# Nanobody substitutions against ribonuclease VapC

Target, ribonuclease VapC from an Acidimicrobiia bacterium: MILADTSAWMEYDRGTDSPAHRKLVELIAEGGQNVAVTEPVLMEVLGGANDDQNHQRLYNLLTSLSWLAMNPAADFEGAARINRVCRTSGVAAPGYIVCMIANIAMRTESEILTADQDFHRVAELFPLKFAAMP

Starting nanobody, numbered sequentially along the chain: QVQLVESGGGSVQAGGSLRLSCAASGSISSILVMGWYRQAPGKQRELVAAIVDNGSTKYADFVKGRFTISRDNAKNTVYLQMNSLKPEDTAVYYCKAHVSLEGRIPGGDDYWGQGTQVTVSS

Folding the sequences together gives this model.
């Protein structure tokens, strides 16, 4: 399963022709069953909407795909651990939402599709895997 | 509810052209992707071409520039222009749409057309 983060969805929505945008087009064109969304990604994407119509459009788009449900007991603690380990190891710690998305991906044995370099900082210290991009 | 109706299939000699149409009807406010699949006798169904909600397209490698997918948003219709047809293109061609369904997560579902036969004679 490929978990696409907020930055990948922003590339797709803006049509930037970046590797993340092209990879999402491929996954969706193949049926969309191998790309997933999770609650923190949905929240961040919807938070970027300019009005209620755009919010509803993005909601429908993202909720139509595969879903990797957040587990509050595991993912809040896991995000805190990732942030602390990065901070105390001399790696610039990513924000808690990036840490949570990374924890969800590792817990669900999924690969991250992202345009955000913050995930690569997590991968220096944790077994986070990345989707191949064109 | 979404219904997909294919048309435009038929018989043609090798090197000929056909244009397939798929009209979607029903509660269609959010279609993420529409595409064409084909299934030859004794083979698995395979992707031919797809067009996503942002207008980007994807083609199977065997298409090699011979087919073009397009969409008319005003008619909720997708087309497959098939040129330079070969006998190995003989198959039943199916339209597929992935649509958003109101009020649930995950809220997407797949709809298929009935299929239209394409036969290419040598």
């Amino acid at each position: 399963m490929i978990l696409a983060d907020t930055s990948a969805w922003m590339e797709y929505d803006r049509g930037t022709d970046s590797p993340a945008h092209r990879k999402l087009v491929e996954l969706i064109a193949e049926g969309g069953q191998n790309v997933a969304v999770t609650e923190p990604v949905l929240m961040e994407v919807l938070g970027g909407a300019n009005d209620d119509q755009n919010h509803q459009r993005l909601y429908n788009l993202l909720t139509s795909l595969s879903w990797l449900a957040m587990n509050p007991a595991a993912d809040f603690e896991g995000a805190a651990r990732i942030n602390r380990v990065c901070r105390t190891s001399g790696v610039a710690a990513p924000g808690y939402i990036v840490c949570m998305i990374a924890n969800i991906a590792m817990r669900t044995e999924s690969e991250i599709l992202t345009a955000d370099q913050d995930f690569h900082r997590v991968a220096e210290l944790f077994p986070l895997k990345f989707a191949a991009m064109p | 509810q979404v219904q997909l109706v294919e048309s435009g299939g038929g018989s043609v000699q090798a090197g000929g052209s056909l244009r397939l149409s798929c009209a979607a009807s029903g509660s269609i406010s959010s279609i993420l992707v529409m595409g064409w699949y084909r299934q030859a006798p004794g083979k698995q169904r395979e992707l031919v071409a797809a067009i996503v909600d942002n207008g980007s397209t994807k083609y199977a490698d065997f298409v090699k520039g011979r087919f073009t997918i397009s969409r008319d948003n005003a008619k909720n219709t997708v087309y497959l222009q098939m040129n330079s047809l070969k006998p190995e293109d003989t198959a039943v061609y199916y339209c597929k749409a992935h649509v958003s369904l109101e009020g649930r997560i995950p809220g997407g579902d797949d709809y298929w057309g009935q299929g239209t036969q394409v036969t290419v004679s040598s």

All structures and binding outcomes here were predicted by computation, and none was measured in an experiment.

## CDR loops near the target's Thr63 and Leu61

The first mutant carried I105T and P106I in CDR3, and its computed binding was about level with that of the starting design, which remained the reference. Ile105 had packed against the target's Thr63 and Trp67. Thr105 instead made a backbone hydrogen bond to the target's Tyr59, while Ile106 took over the packing in a spot that proline had only grazed. Elsewhere, the binder's Leu32 and Ser100 lost contacts, so gains and losses may have cancelled.

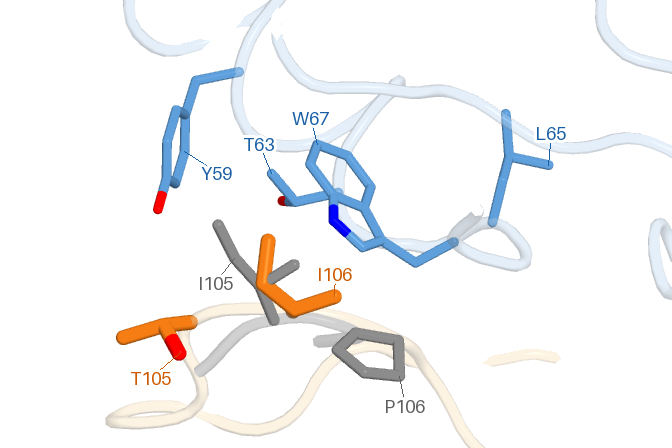
P106I and I105T near the target's Tyr59, Thr63 and Trp67, with old side chains in gray, new ones in orange and target residues in blue. Only one of the repeated predictions is pictured each time, with dashes for its possible hydrogen bonds; some don't hold up in repeat predictions, and the text doesn't count them.

With L32Y in CDR1 and D53I in CDR2, predicted affinity was far lower. Leu32 had rested against the target's Ile28, Leu61 and Leu65, and Asp53 had hydrogen-bonded to the target's Tyr12. The mutant could not be placed reliably on the target. Tyrosine may have been too large for the leucine's site, and an isoleucine side chain cannot form hydrogen bonds.

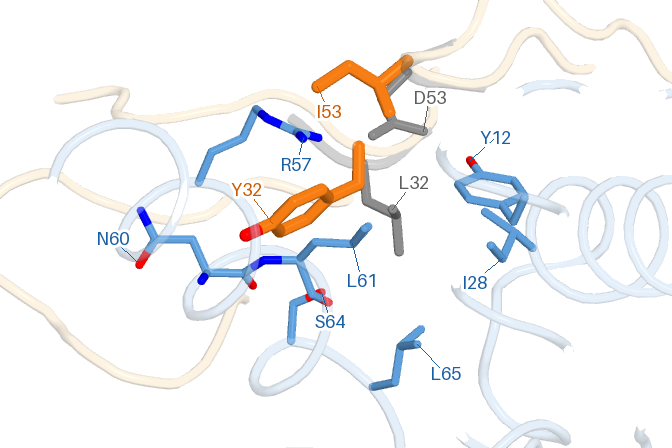
L32Y and D53I laid onto the reference's pose, near the target's Tyr12, Ile28, Leu61 and Leu65.

## CDR2 and the target helix bearing Ala29

Combining K58Y in CDR2 with I105T and G108A in CDR3 sent computed binding sharply up, and this mutant became the reference. Lys58 had lain across the target's Glu26, Ala29 and Glu30, forming a salt bridge with Glu30. Tyr58 gave up that bridge but still packed on Glu26 and Ala29. A flat ring may suit this helix surface better than a flexible lysine, since an exposed salt bridge often contributes little. Thr105 had no consistent target contact, and Ala108, like the glycine before it, only brushed the target's Ser64.

The neighbouring contacts shifted too. The binder's framework Leu47 met the target's Ala29, its Val52 reached Val25, and its Ser56 hydrogen-bonded to His21, while CDR1 lost packing on Ile28 and Leu65. No single substitution could be credited with the gain.

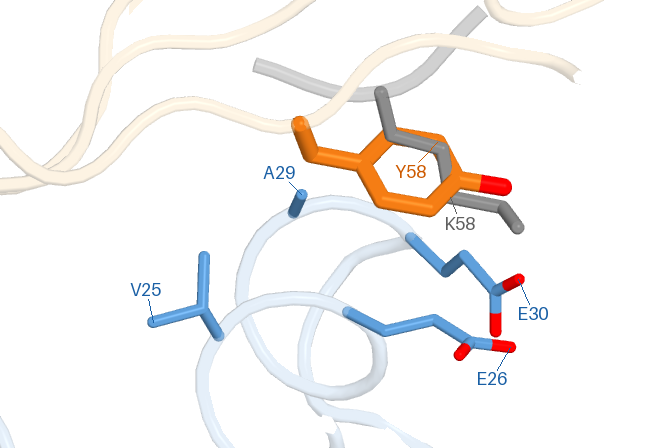
K58Y beside the target's Glu26, Ala29 and Glu30.

The CDR2 pair V52Y and N54I was predicted to bind much more weakly. In the reference, Val52 packed on the target's Tyr12 and Val25, and Asn54 hydrogen-bonded to the backbone of Tyr12. No dependable binding arrangement emerged for the mutant. A tyrosine might have crowded the space that valine filled, and isoleucine lacks the amide needed for that hydrogen bond.

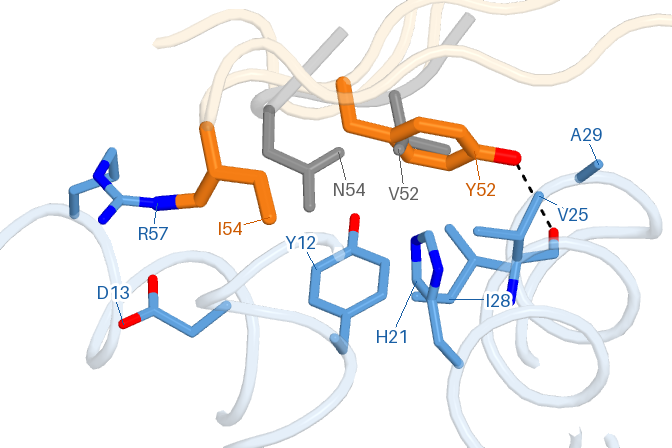
V52Y and N54I near the target's Tyr12, Val25 and Ile28.

## From the target's Gly31 loop to its His21

A mutant with H98W and P106I, both in CDR3, came out ahead in the prediction and replaced the reference. His98 had packed on and hydrogen-bonded to the target's Ser64. Trp98 lost the hydrogen bond but spread across Ser64 and the target's loop residues Gly31, Gly32 and Leu65. Glycines leave the backbone exposed, which plausibly offered a good bed for the broad indole ring.

At binder position 106, proline's packing on the target's Tyr59 gave way to isoleucine's on Thr63. In CDR1, Ser29 and Ser30 gained hydrogen bonds to the target's Asn60, and Val33 regained contact with Ile28. Either substitution may have contributed.

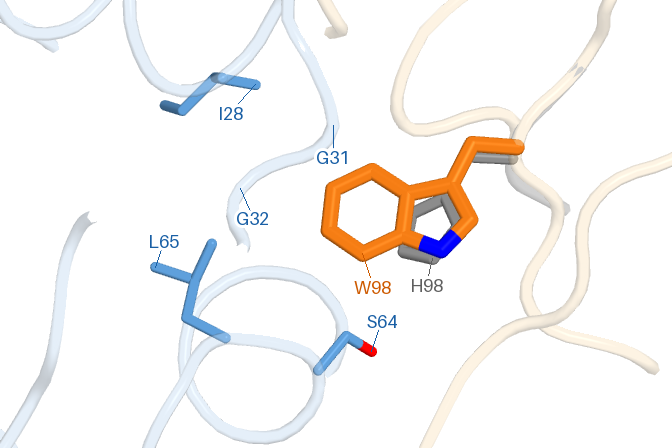
H98W against the target's Gly31, Gly32, Ser64 and Leu65.

Computed binding fell steeply with D53N and S56Y in CDR2. The reference's Asp53 made both a hydrogen bond to the target's Tyr12 and a salt bridge with its Arg57, and neutral Asn53 kept only the hydrogen bond. Tyr56 packed on the target's Gly15, His21 and Val25 but lost the serine's hydrogen bond to His21. CDR1 also lost contacts with the target's Asn60. The added packing apparently did not make up for the missing polar interactions.

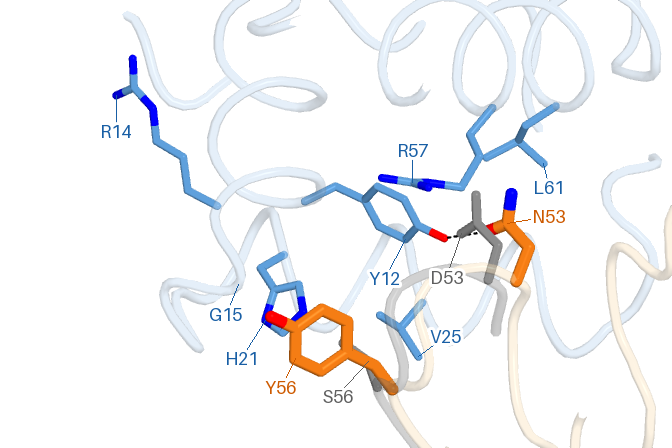
S56Y and D53N near the target's Tyr12, His21, Val25 and Arg57.

The mutant bearing V33A in CDR1 and S100V in CDR3 was expected to be a stronger binder, and both substitutions were carried into the new reference. Val33 had packed on the target's Ile28 and Ala29, whereas Ala33 hardly reached Ile28. Val100 lay against the target's Asn60 as serine had. The binder's Trp98 now packed on Ile28, suggesting that the smaller alanine made room for the ring. However, the binder's Ser29 and Ser30 lost their hydrogen bonds to Asn60, so the contacts only partly explained the gain.

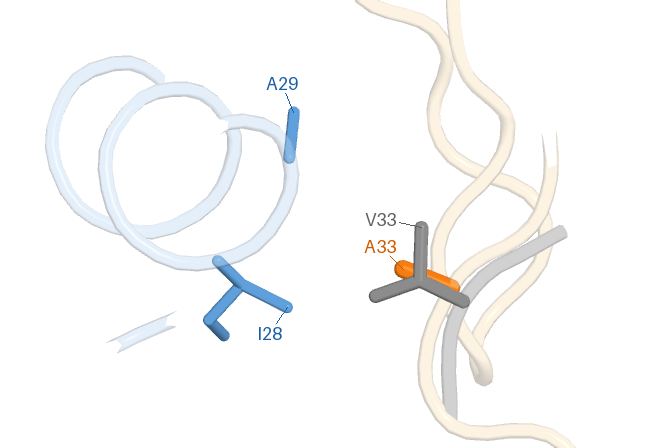
V33A beside the target's Ile28 and Ala29.

S30N in CDR1, together with V52M and S56N in CDR2, lowered predicted affinity. Asn30 hydrogen-bonded to the target's Asn60, which serine had scarcely reached. Asn56 kept the serine's contacts and added a hydrogen bond to the backbone of the target's Tyr12. Met52, though, retained the valine's packing on the target's Val25, Ile28 and Ala29 without reaching Tyr12, and the binder's Asp53 and Asn54 both lost their hydrogen bonds to that tyrosine. The new bonds seemed a poor exchange for the original arrangement around Tyr12.

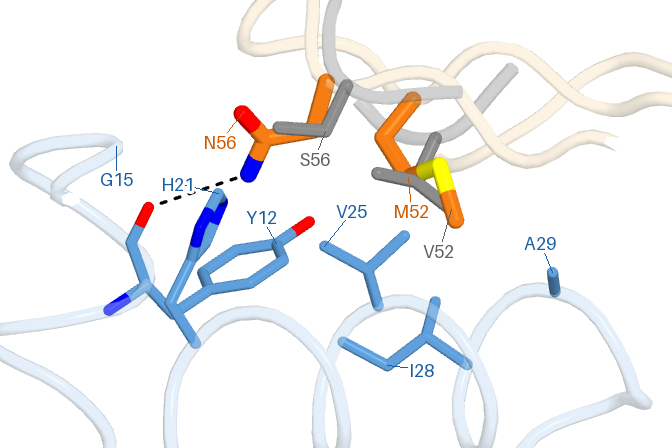
V52M and S56N near the target's Tyr12, His21, Val25 and Ile28.

## Binder position 53 and its surroundings

D53R in CDR2 and V100S in CDR3 put the next mutant far behind in the prediction. Its position on the target was uncertain, so nothing could be said about what replaced Asp53's bonds to the target's Tyr12 and Arg57, or Val100's packing on Asn60. Earlier references had accommodated Ser100, which made the charge reversal the likelier cause: it would set one arginine against another.

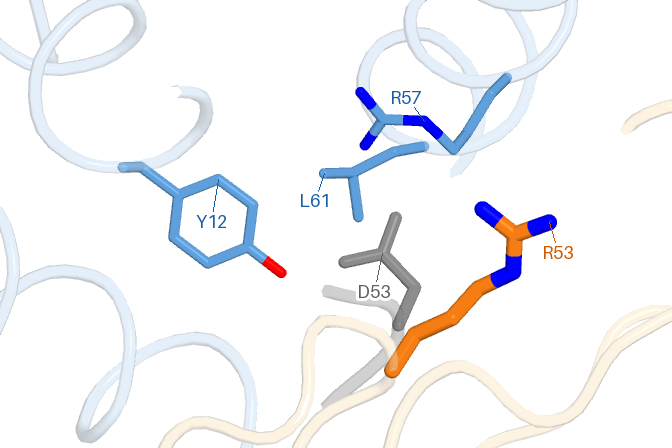
D53R near the target's Tyr12, Arg57 and Leu61.

The aromatic substitutions L32F, D53Y and S56F also gave a much weaker expected binder, again without a trustworthy model of the complex. In the reference, Leu32 packed on the target's Asn60 and Leu61, Asp53 paired with Arg57, and Ser56 hydrogen-bonded to His21. The rings removed a charge and the serine's hydroxyl, and may have added more bulk than these sites could hold.

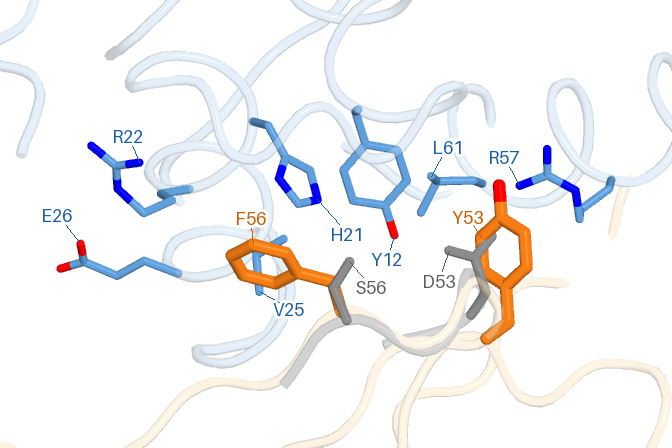
D53Y and S56F laid onto the reference's pose, near the target's Tyr12, His21, Val25 and Arg57.

For V52A with D53F, computed binding went down by a wide margin. Val52 had packed among the target's Tyr12, Val25, Ile28 and Ala29, but Ala52 only skimmed Tyr12, probably leaving a gap. Phe53 lay against the target's Tyr12, Arg57 and Leu61 without the aspartate's hydrogen bond or salt bridge. The binder's Trp98 also gained contact with the target's Leu61 while leaving Gly31 and Gly32.

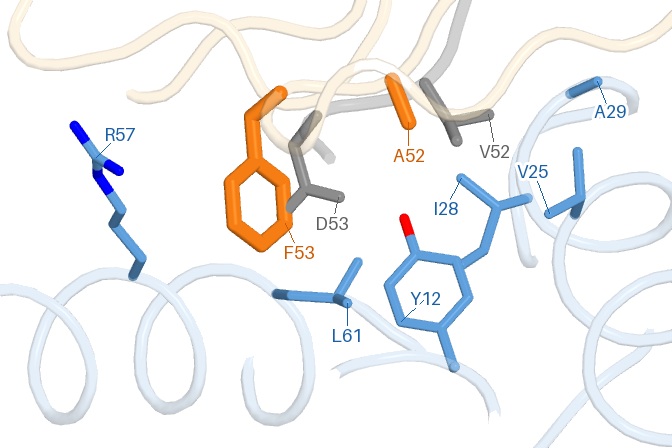
D53F and V52A among the target's Tyr12, Val25, Ile28 and Arg57.

A mutant combining L32Y, D53P and I106V was predicted to bind far more weakly. Tyr32 kept the leucine's packing on the target's Leu61 and hydrogen-bonded to the backbone of Asn60 and Leu61. Pro53, however, lost the aspartate's polar bonds and made little contact with the target's Tyr12, and the shorter Val106 all but lost Thr63. The binder's Val52, Asn54 and Tyr58 each shed packing as well, suggesting that CDR2 had been unseated.

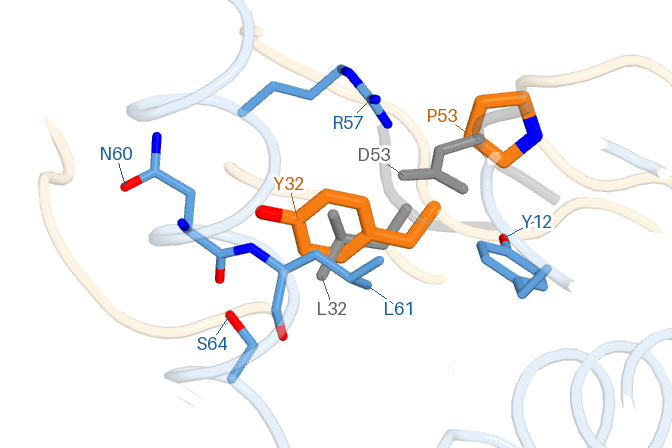
L32Y and D53P near the target's Tyr12, Arg57, Asn60 and Leu61.

D53Y paired with I106L came out behind in the prediction. Leu106 packed on the target's Thr63 as isoleucine had. Tyr53 exchanged the aspartate's hydrogen bond and salt bridge for packing on the target's Tyr12, Arg57 and Leu61. With so little visible change at position 106, the result suggested that a ring at binder position 53 could fit but was worth less than the carboxylate.

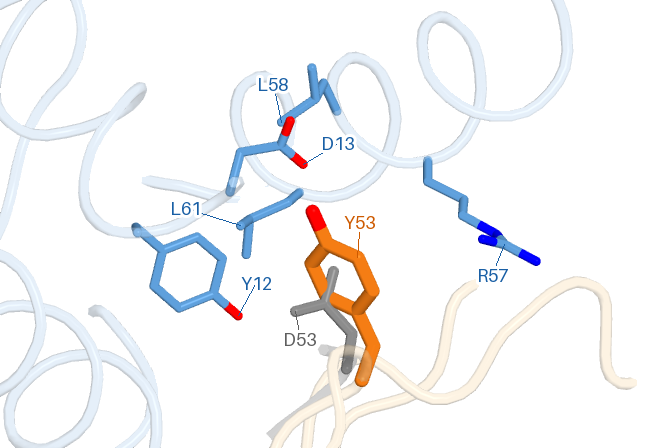
D53Y beside the target's Tyr12, Arg57 and Leu61.

When D53Y was combined with S30A and A108N, predicted affinity was much lower than the reference's. This time Tyr53 packed only on the target's Arg57, losing the aspartate's link to Tyr12 as well as its salt bridge. Ala30, like serine, merely brushed the target's Asn60. Asn108 had no lasting contact where alanine had grazed the target's Ser64, and the binder's Thr105 lost the backbone hydrogen bond to Tyr59 that it made in the reference. Losses in CDR2 and CDR3 may have added up.

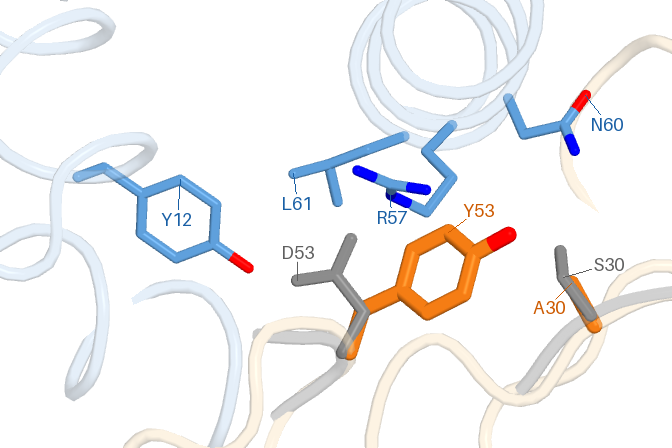
D53Y and S30A near the target's Tyr12, Arg57 and Asn60.

## CDR1 and the target's Ile28

L32Y and A33F in CDR1, with S56F in CDR2, drove computed binding far down, and the mutant had no convincing placement on the target. Leu32 had packed on the target's Asn60 and Leu61, while Ala33 sat just within reach of Ile28, where the binder's Trp98 also lay. Adjacent rings could have crowded this area, and Phe56 could not reproduce the serine's hydrogen bond to the target's His21.

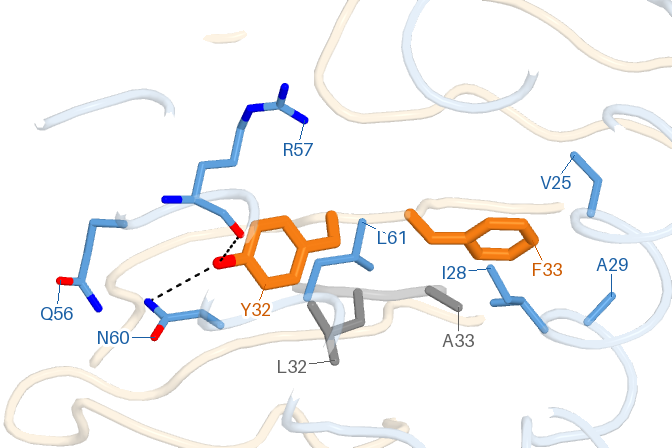
L32Y and A33F near the target's Ile28, Asn60 and Leu61.

## The resulting interface

The best design overall carried V33A, K58Y, H98W, S100V, I105T, P106I and G108A. It was predicted to bind far more tightly than the starting nanobody, and its interface was modelled with confidence.

Final sequence: QVQLVESGGGSVQAGGSLRLSCAASGSISSILAMGWYRQAPGKQRELVAAIVDNGSTYYADFVKGRFTISRDNAKNTVYLQMNSLKPEDTAVYYCKAWVVLEGRTIGADDYWGQGTQVTVSS

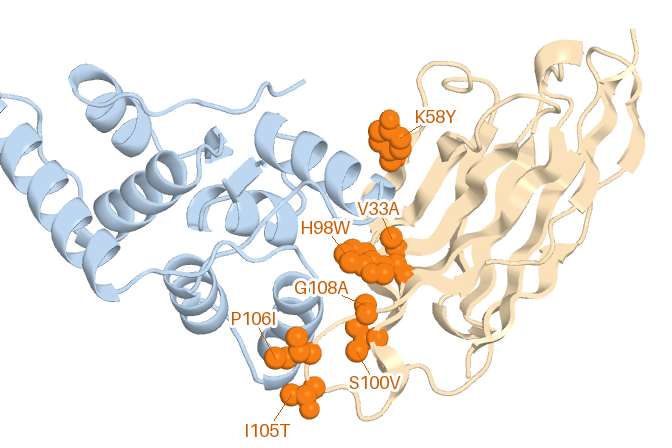
The whole final complex, with the target in pale blue, the binder in pale orange and side chains that differ from the start as orange spheres.

## What the predictions favor against VapC

Because substitutions were always made in groups, the preferences at individual positions remain inferences. In CDR2, the predictions favor a compact hydrophobic Val52 among the target's Tyr12, Val25, Ile28 and Ala29, and a negatively charged Asp53 bonded to its Tyr12 and Arg57. Beside these they favor small polar side chains, with Asn54 reaching the target's Tyr12 backbone and Ser56 its His21.

Aromatic rings appear to suit binder position 58, with tyrosine over the target's Glu26 and Ala29, and position 98, with tryptophan across its Ile28, Gly31, Gly32 and Ser64. A small Ala33 seems to leave that tryptophan room. The binder's aliphatic Leu32, Val100 and Ile106 cover the target's helix from Asn60 to Thr63.

The predictions argue against replacing the binder's Asp53, enlarging or shrinking its Val52, or placing rings at its positions 32, 33 and 56. Extra packing or a new hydrogen bond is not expected to help if it costs CDR2 its polar bonds to the target's Tyr12, His21 and Arg57.